# Reshaping a minibinder for a Dabb family protein

The target was a Dabb family protein from Undibacterium. Its binding site lay where a helical stretch meets beta strands, mixing nonpolar side chains with glutamines and histidines.

Target sequence: MLGHIAAFSHHVLFCLKRPDSSEDRAQLLAALHALAQIEVVRGMHISLPAAPGHDPVVDRNYDLSLLLFFDSIEDEKTYQSHALHQKFIQENAALLGSVRVFDSFSQNSN

Starting minibinder, 66 residues: MTEAERKDEEFKMYHAYVKVAAISMRDRGKQRAVLEELERLEALRGSDEALEAIRRLYEAYGGRVA

Predicted complex (target, then binder):
Amino acid sequence: MLGHIAAFSHHVLFCLKRPDSSEDRAQLLAALHALAQIEVVRGMHISLPAAPGHDPVVDRNYDLSLLLFFDSIEDEKTYQSHALHQKFIQENAALLGSVRVFDSFSQNSN
Amino acid sequence: MTEAERKDEEFKMYHAYVKVAAISMRDRGKQRAVLEELERLEALRGSDEALEAIRRLYEAYGGRVA
Repeated sequence: MLGHIAAFSHHVLFCLKRPDSSEDRAQLLAALHALAQIEVVRGMHISLPAAPGHDPVVDRNYDLSLLLFFDSIEDEKTYQSHALHQKFIQENAALLGSVRVFDSFSQNSN
Repeated sequence: MTEAERKDEEFKMYHAYVKVAAISMRDRGKQRAVLEELERLEALRGSDEALEAIRRLYEAYGGRVA
């Protein structure tokens, strides 16, 4: 992923309401993968906290991470209103205990 | 799809977005207030008043989430 970086990133750290539920984790993970079908998503990274987490500087306080790249903030707005995103939210909101969202403009050279 | 079914689908969609927005809030008093209002509106589901109320919450908080 070095070299060309999309202009805007949307990074979400999810905490499940029931973090010990493997079923809920699997459901959320599968639902996140389905978001790749949304055309404006230029890049996607779905991940778990790295294990084992030996370094005290590494923040492991989340269950799943979604990192999305877009060509613009306007494309991220299109993602938010997309029917597949609406389905994702409607079907999975009840699984979530908290979320943290970090939206960023790229400062890299293209 | 009937008008009542369309309104119900709209309510469900807005309710879900506002819920995700609420659990993202750092202000814990505001978060609790919104979550309590969501529970109240769920109990009134099907009325025009509940749909209008959830639409206002969506416009205030729910348009950009996860």

The binder approached through its first helix and its C-terminal tail. Each mutant was made from, and compared with, the best design so far, called the baseline. All structures, and all verdicts of stronger, weaker or unchanged binding, were computed rather than measured.

## 1. Positions 17, 24 and 66

Isoleucine in place of Tyr17, glutamate in place of Ser24 and proline in place of Ala66 made predicted binding far weaker. No reliable complex emerged. Originally, Tyr17 hydrogen-bonded to target Gln80, His85 and Gln86, Ser24 touched target Val99, and Ala66 met target Phe14, so any substitution could have contributed.

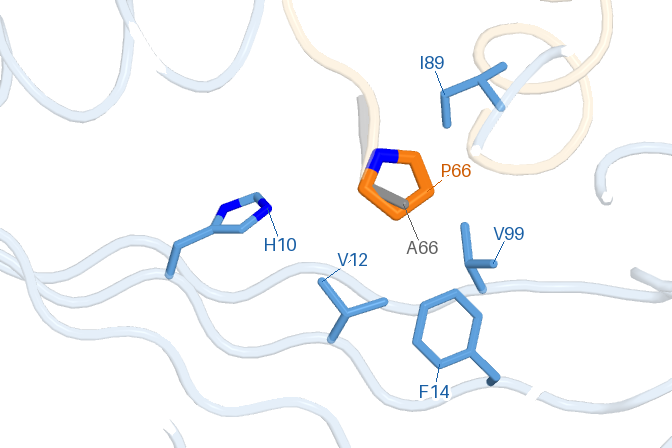
Proline (orange) in place of Ala66 (gray), with target Val12, Phe14 and Ile89 in blue. Dashes in these pictures mark polar contacts in a single prediction; the description keeps to bonds found in a majority of the models.

## 2. Positions 63 and 64

With lysine in place of Gly63 and histidine in place of Arg64, predicted binding was stronger, and both were kept. Position 63 still only grazed target Gln80. Position 64 exchanged salt bridges to target Glu76 and Asp103 for packing against target Lys77 and Gln80, a trade that does not obviously explain the gain.

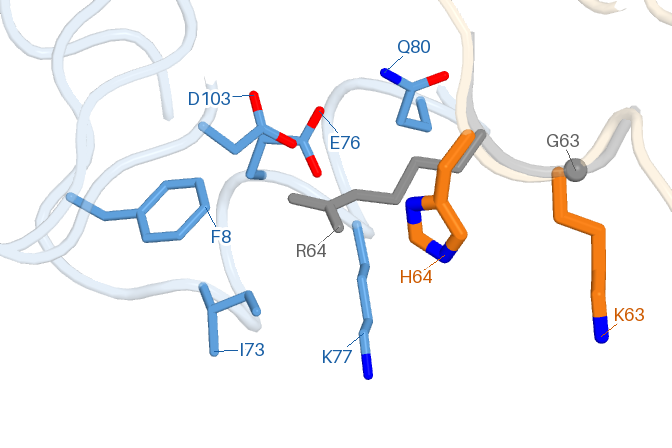
Lysine and histidine in place of Gly63 and Arg64, with target Glu76, Lys77, Gln80 and Asp103.

## 3. Positions 13 and 17

Arginine in place of Met13 and alanine in place of Tyr17 left predicted binding about the same, and the baseline stood. Arginine lay against target Gln86 as methionine had, while alanine lost tyrosine's hydrogen bonds and most of its packing. The contacts do not explain this tolerance.

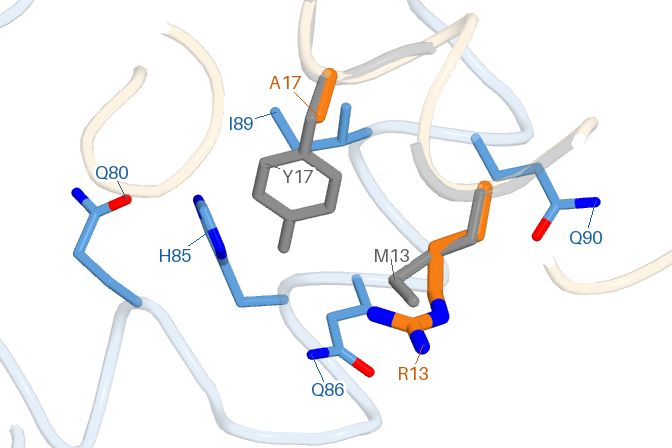
Arginine and alanine in place of Met13 and Tyr17, with target His85, Gln86 and Ile89.

## 4. Positions 24 and 65

Isoleucine in place of Ser24 and histidine in place of Val65 gave much weaker predicted binding, with no dependable placement. Val65 had rested on target Ile89, its backbone hydrogen-bonded to target His10 and Gln80. Histidine may fit poorly there, or isoleucine may crowd target Val99.

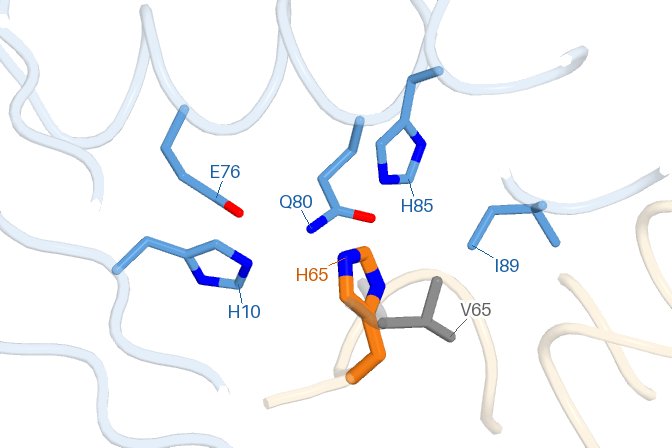
Histidine in place of Val65, overlaid on the earlier pose, with target His10, Gln80 and Ile89.

## 5. Positions 17, 23 and 31

This mutant carried phenylalanine in place of Tyr17, valine in place of Ile23 and lysine in place of Gln31. Predicted binding was weaker. Phenylalanine preserved the ring's packing without its hydrogen bonds. Ile23 had spanned target Leu96 through Val99; valine kept only Gly97 and lost the backbone hydrogen bond to Val99. New contacts from binder Val20 and Ser24 apparently did not compensate. Position 31 stayed off the interface.

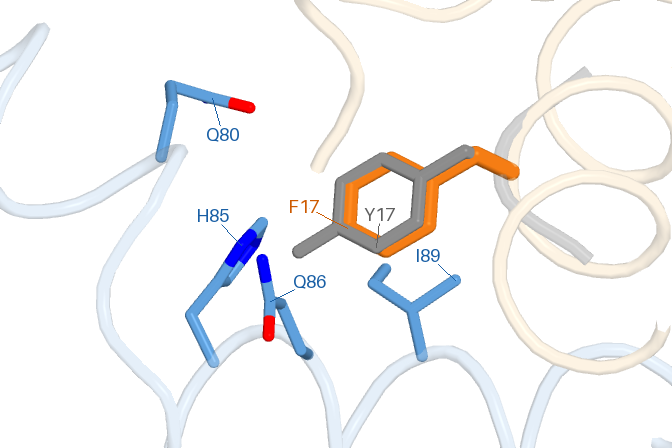
Phenylalanine in place of Tyr17, with target His85, Gln86 and Ile89.

## 6. Positions 13 and 17

Phenylalanine in place of Met13 and serine in place of Tyr17 weakened predicted binding. Position 13 still met target Gln86, while serine merely brushed target Ile89. Ring loss is an incomplete explanation, since mutant 3 tolerated it.

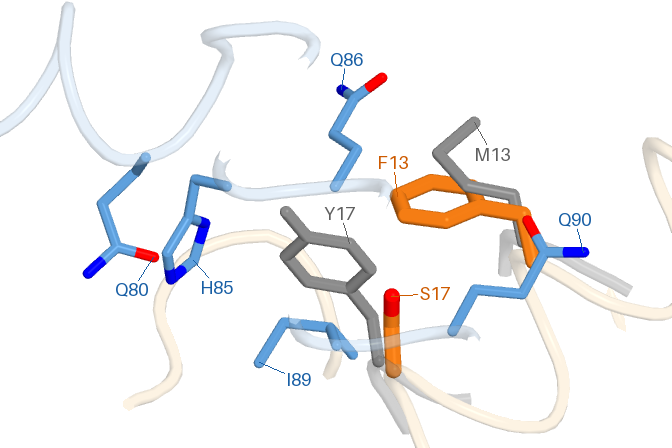
Phenylalanine and serine in place of Met13 and Tyr17, with target Gln86 and Ile89.

## 7. Positions 12, 13 and 23

With threonine in place of Lys12 and asparagine in place of both Met13 and Ile23, predicted binding was far weaker. Position 12 lost a marginal contact, and position 13 shifted from target Gln86 to Gln90. Asn23 hydrogen-bonded to target Gly97's backbone but gave up isoleucine's packing, while binder Ala16 and Val20 left target Ile89. Lost nonpolar contact plausibly mattered.

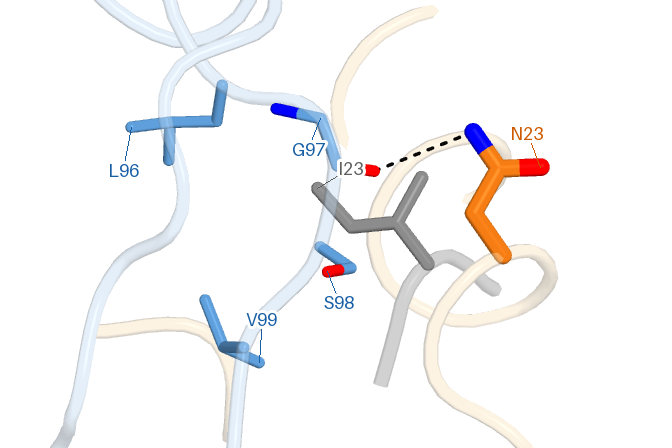
Asparagine in place of Ile23, with target Leu96 through Val99.

## 8. Positions 16, 17 and 66

Proline in place of Ala16, aspartate in place of Tyr17 and valine in place of Ala66 sharply weakened predicted binding. Valine reached more nonpolar target residues, including Val12 and Phe88, but aspartate lost tyrosine's hold on the target helix. Proline retained alanine's contacts, though it may have strained the binder helix.

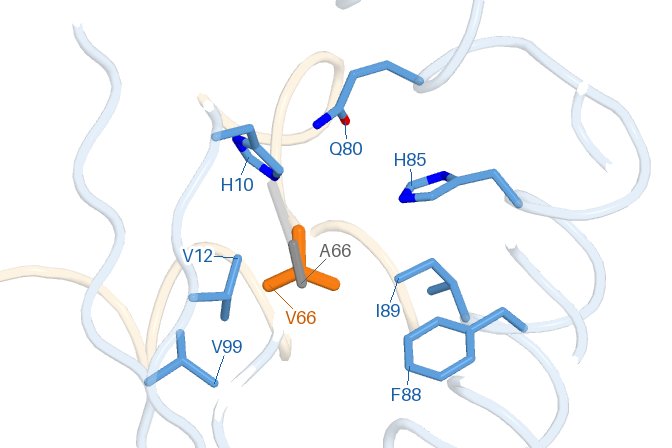
Valine in place of Ala66, with target Val12, Phe88 and Val99.

## 9. Positions 16, 63 and 66

Next came histidine in place of Ala16, asparagine in place of Lys63 and serine in place of Ala66. Predicted binding was far weaker, and the pose uncertain. Ala16 had nestled against target Ile89 and Gln90, where histidine may be too bulky, although its effect was not isolated.

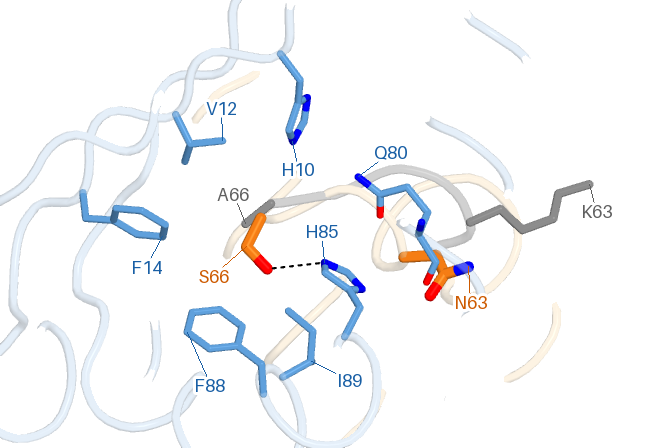
Asparagine and serine in place of Lys63 and Ala66, with target Phe14, Gln80 and His85.

## 10. Positions 16 and 24

Valine in place of Ala16 and isoleucine in place of Ser24 made predicted binding much weaker, leaving no trustworthy structure. Small side chains had faced target Ile89 and Val99, respectively. Their beta-branched replacements need more room and favor helices less, either of which could have hurt.

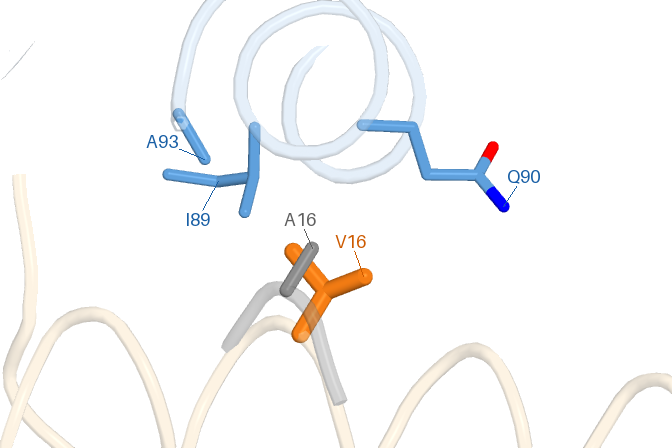
Valine in place of Ala16, with target Ile89, Gln90 and Ala93.

## 11. Positions 17 and 19

Phenylalanine in place of Tyr17 and tyrosine in place of Lys19 strengthened predicted binding, and both joined the baseline. Binder Lys19 had sat near the similarly charged target Lys17. Tyrosine removed that pairing, leaned on target Ala93 and hydrogen-bonded to target Leu96's backbone. Phenylalanine again kept the ring's packing without its hydrogen bonds, so the pair probably benefited from retaining that fit while adding contacts.

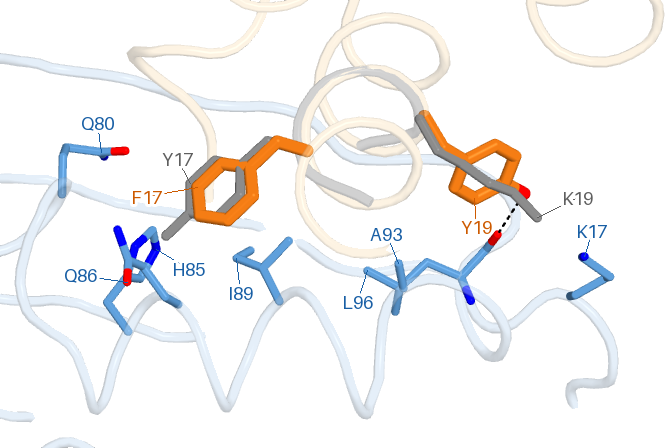
Phenylalanine and tyrosine in place of Tyr17 and Lys19, with target Lys17, His85, Ala93 and Leu96.

## 12. Positions 13, 15 and 23

With leucine in place of Met13, phenylalanine in place of His15 and valine in place of Ile23, predicted binding was stronger. All were carried forward. Leucine firmed up glancing contacts with target Gln86 and Gln90; position 15 had no lasting partner. Unlike in mutant 5, Val23 kept the backbone hydrogen bond to target Val99. Binder Val20 gained target Leu96, and binder Arg26 hydrogen-bonded to target Val99's backbone, suggesting that valine's fit depends on its surroundings.

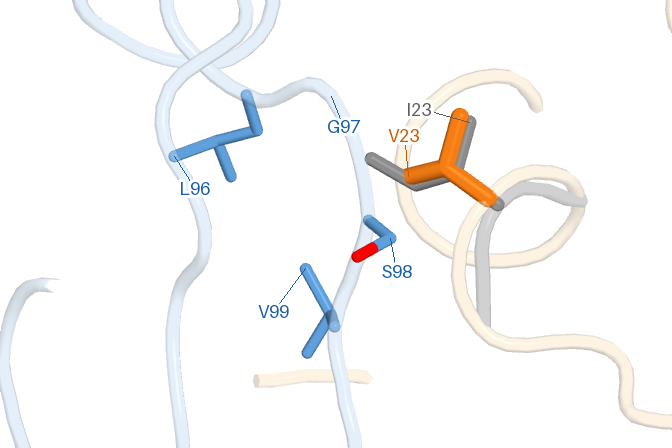
Valine in place of Ile23, with target Leu96 through Val99.

## 13. Positions 17 and 66

Leucine in place of Phe17 and serine in place of Ala66 gave weaker predicted binding. Leucine kept target Ile89 but lost His85 and Gln86. Serine kept target Phe14 but lost Val12, and binder Arg26's hydrogen bond disappeared. Thinner packing at either position could be responsible.

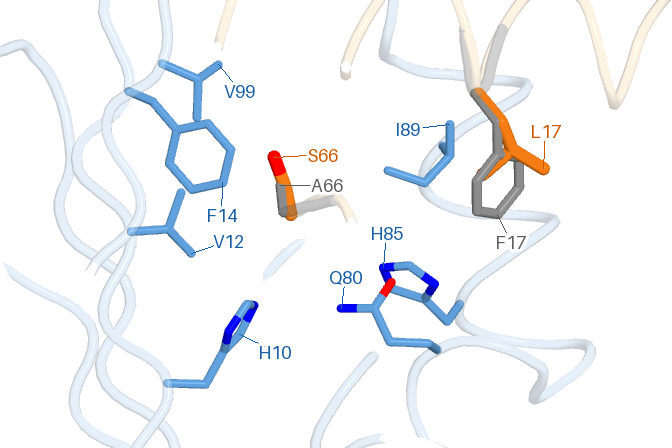
Leucine and serine in place of Phe17 and Ala66, with target Val12, Phe14, His85 and Ile89.

## 14. Positions 13 and 20

Phenylalanine in place of Leu13 and glutamate in place of Val20 left predicted binding far weaker. Position 13 kept its partners. Val20 had covered target Ile89, Ala93 and Leu96, whereas glutamate reached only Ile89. A charge on this nonpolar patch was probably costly.

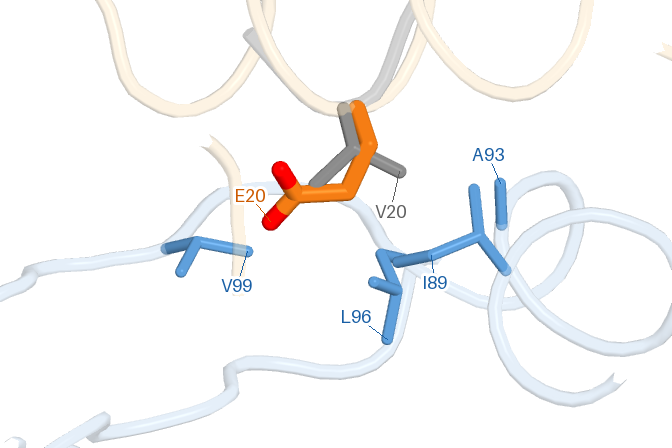
Glutamate in place of Val20, with target Ile89, Ala93 and Leu96.

## 15. Positions 16 and 19

With tyrosine in place of Ala16 and methionine in place of Tyr19, predicted binding weakened. Tyr16 reached beyond target Ile89 to Gln90 and Ala93. Methionine, lacking a hydroxyl, lost the hydrogen bond to target Leu96, and binder Arg26 released target Val99. The extra packing apparently did not repay these losses.

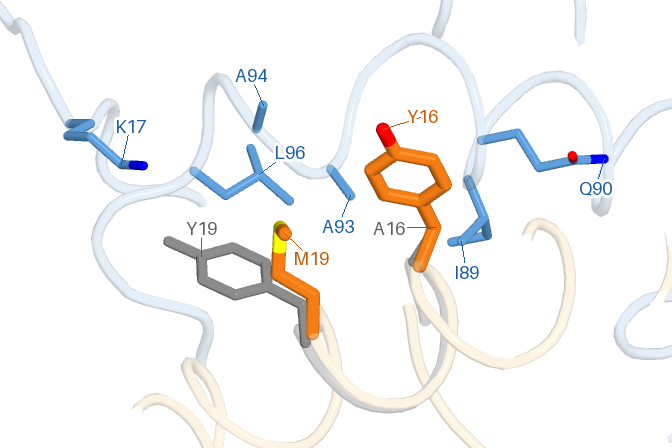
Tyrosine and methionine in place of Ala16 and Tyr19, with target Ile89, Ala93 and Leu96.

## 16. Positions 64, 65 and 66

The tail received threonine in place of His64, tyrosine in place of Val65 and isoleucine in place of Ala66. Predicted binding was much weaker. His64's hydrogen bonds to target Glu76 and Asp103, present in this baseline, vanished, as did Val65's backbone bonds. Isoleucine added nonpolar contacts, but the binder helix lost some, suggesting the bulkier tail disturbed the overall fit.

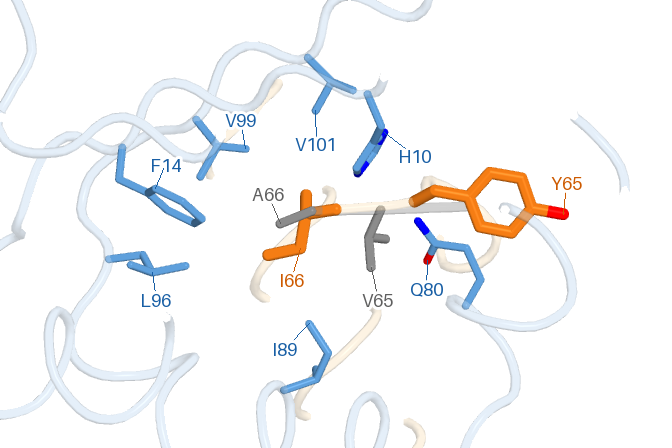
Tyrosine and isoleucine in place of Val65 and Ala66, with target His10, Phe14, Gln80 and Ile89.

## 17. Positions 9, 17 and 26

Tyrosine in place of Glu9, methionine in place of Phe17 and lysine in place of Arg26 produced weaker predicted binding. Position 9 remained peripheral. Methionine kept only target Ile89 among the ring's partners, and lysine dropped arginine's hydrogen bond to target Val99. Either loss might account for the result.

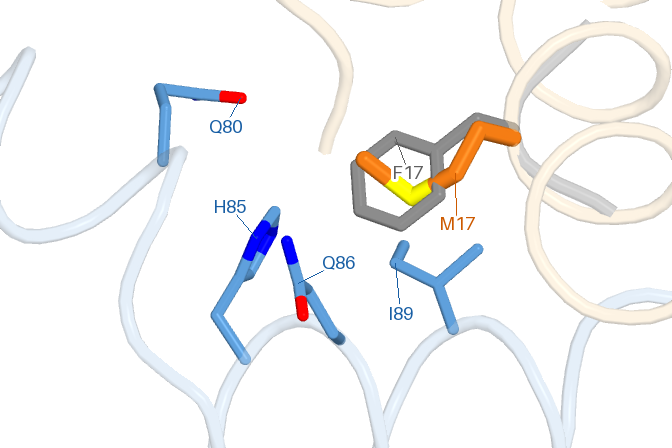
Methionine in place of Phe17, with target His85, Gln86 and Ile89.

## 18. Positions 13 and 17

Tyrosine in place of Leu13 and glycine in place of Phe17 greatly weakened predicted binding. Tyrosine hydrogen-bonded to target Gln86 but left Gln90, and glycine scarcely reached target Ile89. Because alanine was tolerated in mutant 3, glycine's tendency to loosen helices may have compounded the lost packing.

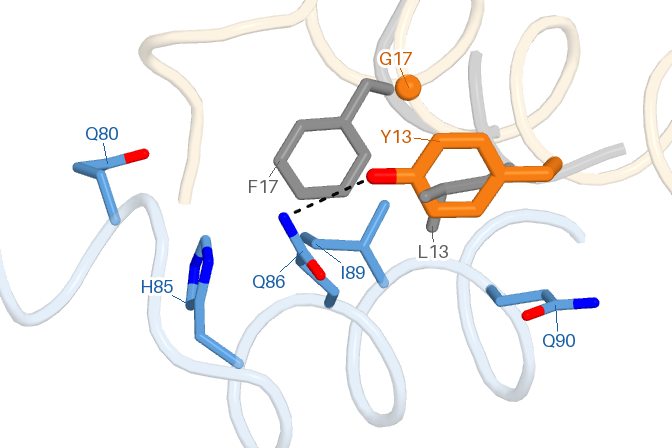
Tyrosine and glycine in place of Leu13 and Phe17, with target Gln86, Ile89 and Gln90.

## 19. Positions 20 and 24

With threonine in place of Val20 and phenylalanine in place of Ser24, predicted binding was far weaker, and the binder could not be placed reliably. Threonine would bring a hydroxyl to valine's nonpolar patch, while phenylalanine might not fit where serine had skimmed target Val99 and Val101.

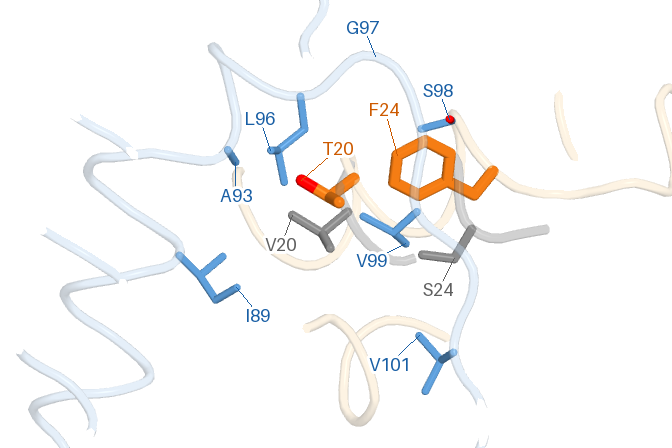
Threonine and phenylalanine in place of Val20 and Ser24, with target Ile89, Leu96, Val99 and Val101.

## What this target wants

Mutant 12 was the best design, with far stronger predicted binding than the start. It carried the new residues Leu13, Phe15, Phe17, Tyr19, Val23, Lys63 and His64.

Final sequence: MTEAERKDEEFKLYFAFVYVAAVSMRDRGKQRAVLEELERLEALRGSDEALEAIRRLYEAYGKHVA

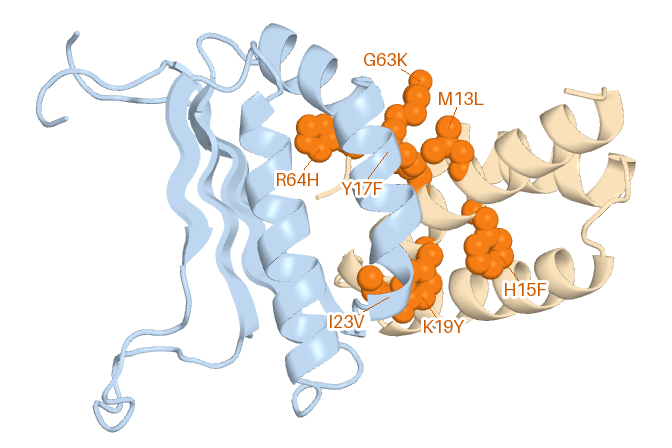
The final complex, with the target pale blue, the binder pale orange and substituted side chains as orange spheres.

The predictions favor a largely nonpolar binder helix face around target Ile89: leucine at 13, a small alanine at 16, valine at 20 and usually an aromatic ring at 17. Alongside, they favor hydrogen bonds to the backbone of target Leu96 and Val99, supplied by binder Tyr19, Arg26 and the backbone of Val23. In the tail, they favor His64 beside target Glu76 and Asp103, followed by compact Val65 and Ala66, which combine nonpolar packing with backbone hydrogen bonds.

They argue against polar side chains at binder positions 20 and 23, extra bulk at 16, 24, 65 and 66, proline or glycine in the contacting helix, and a positive charge near target Lys17. Since every mutant combined substitutions, each of these preferences remains an inference.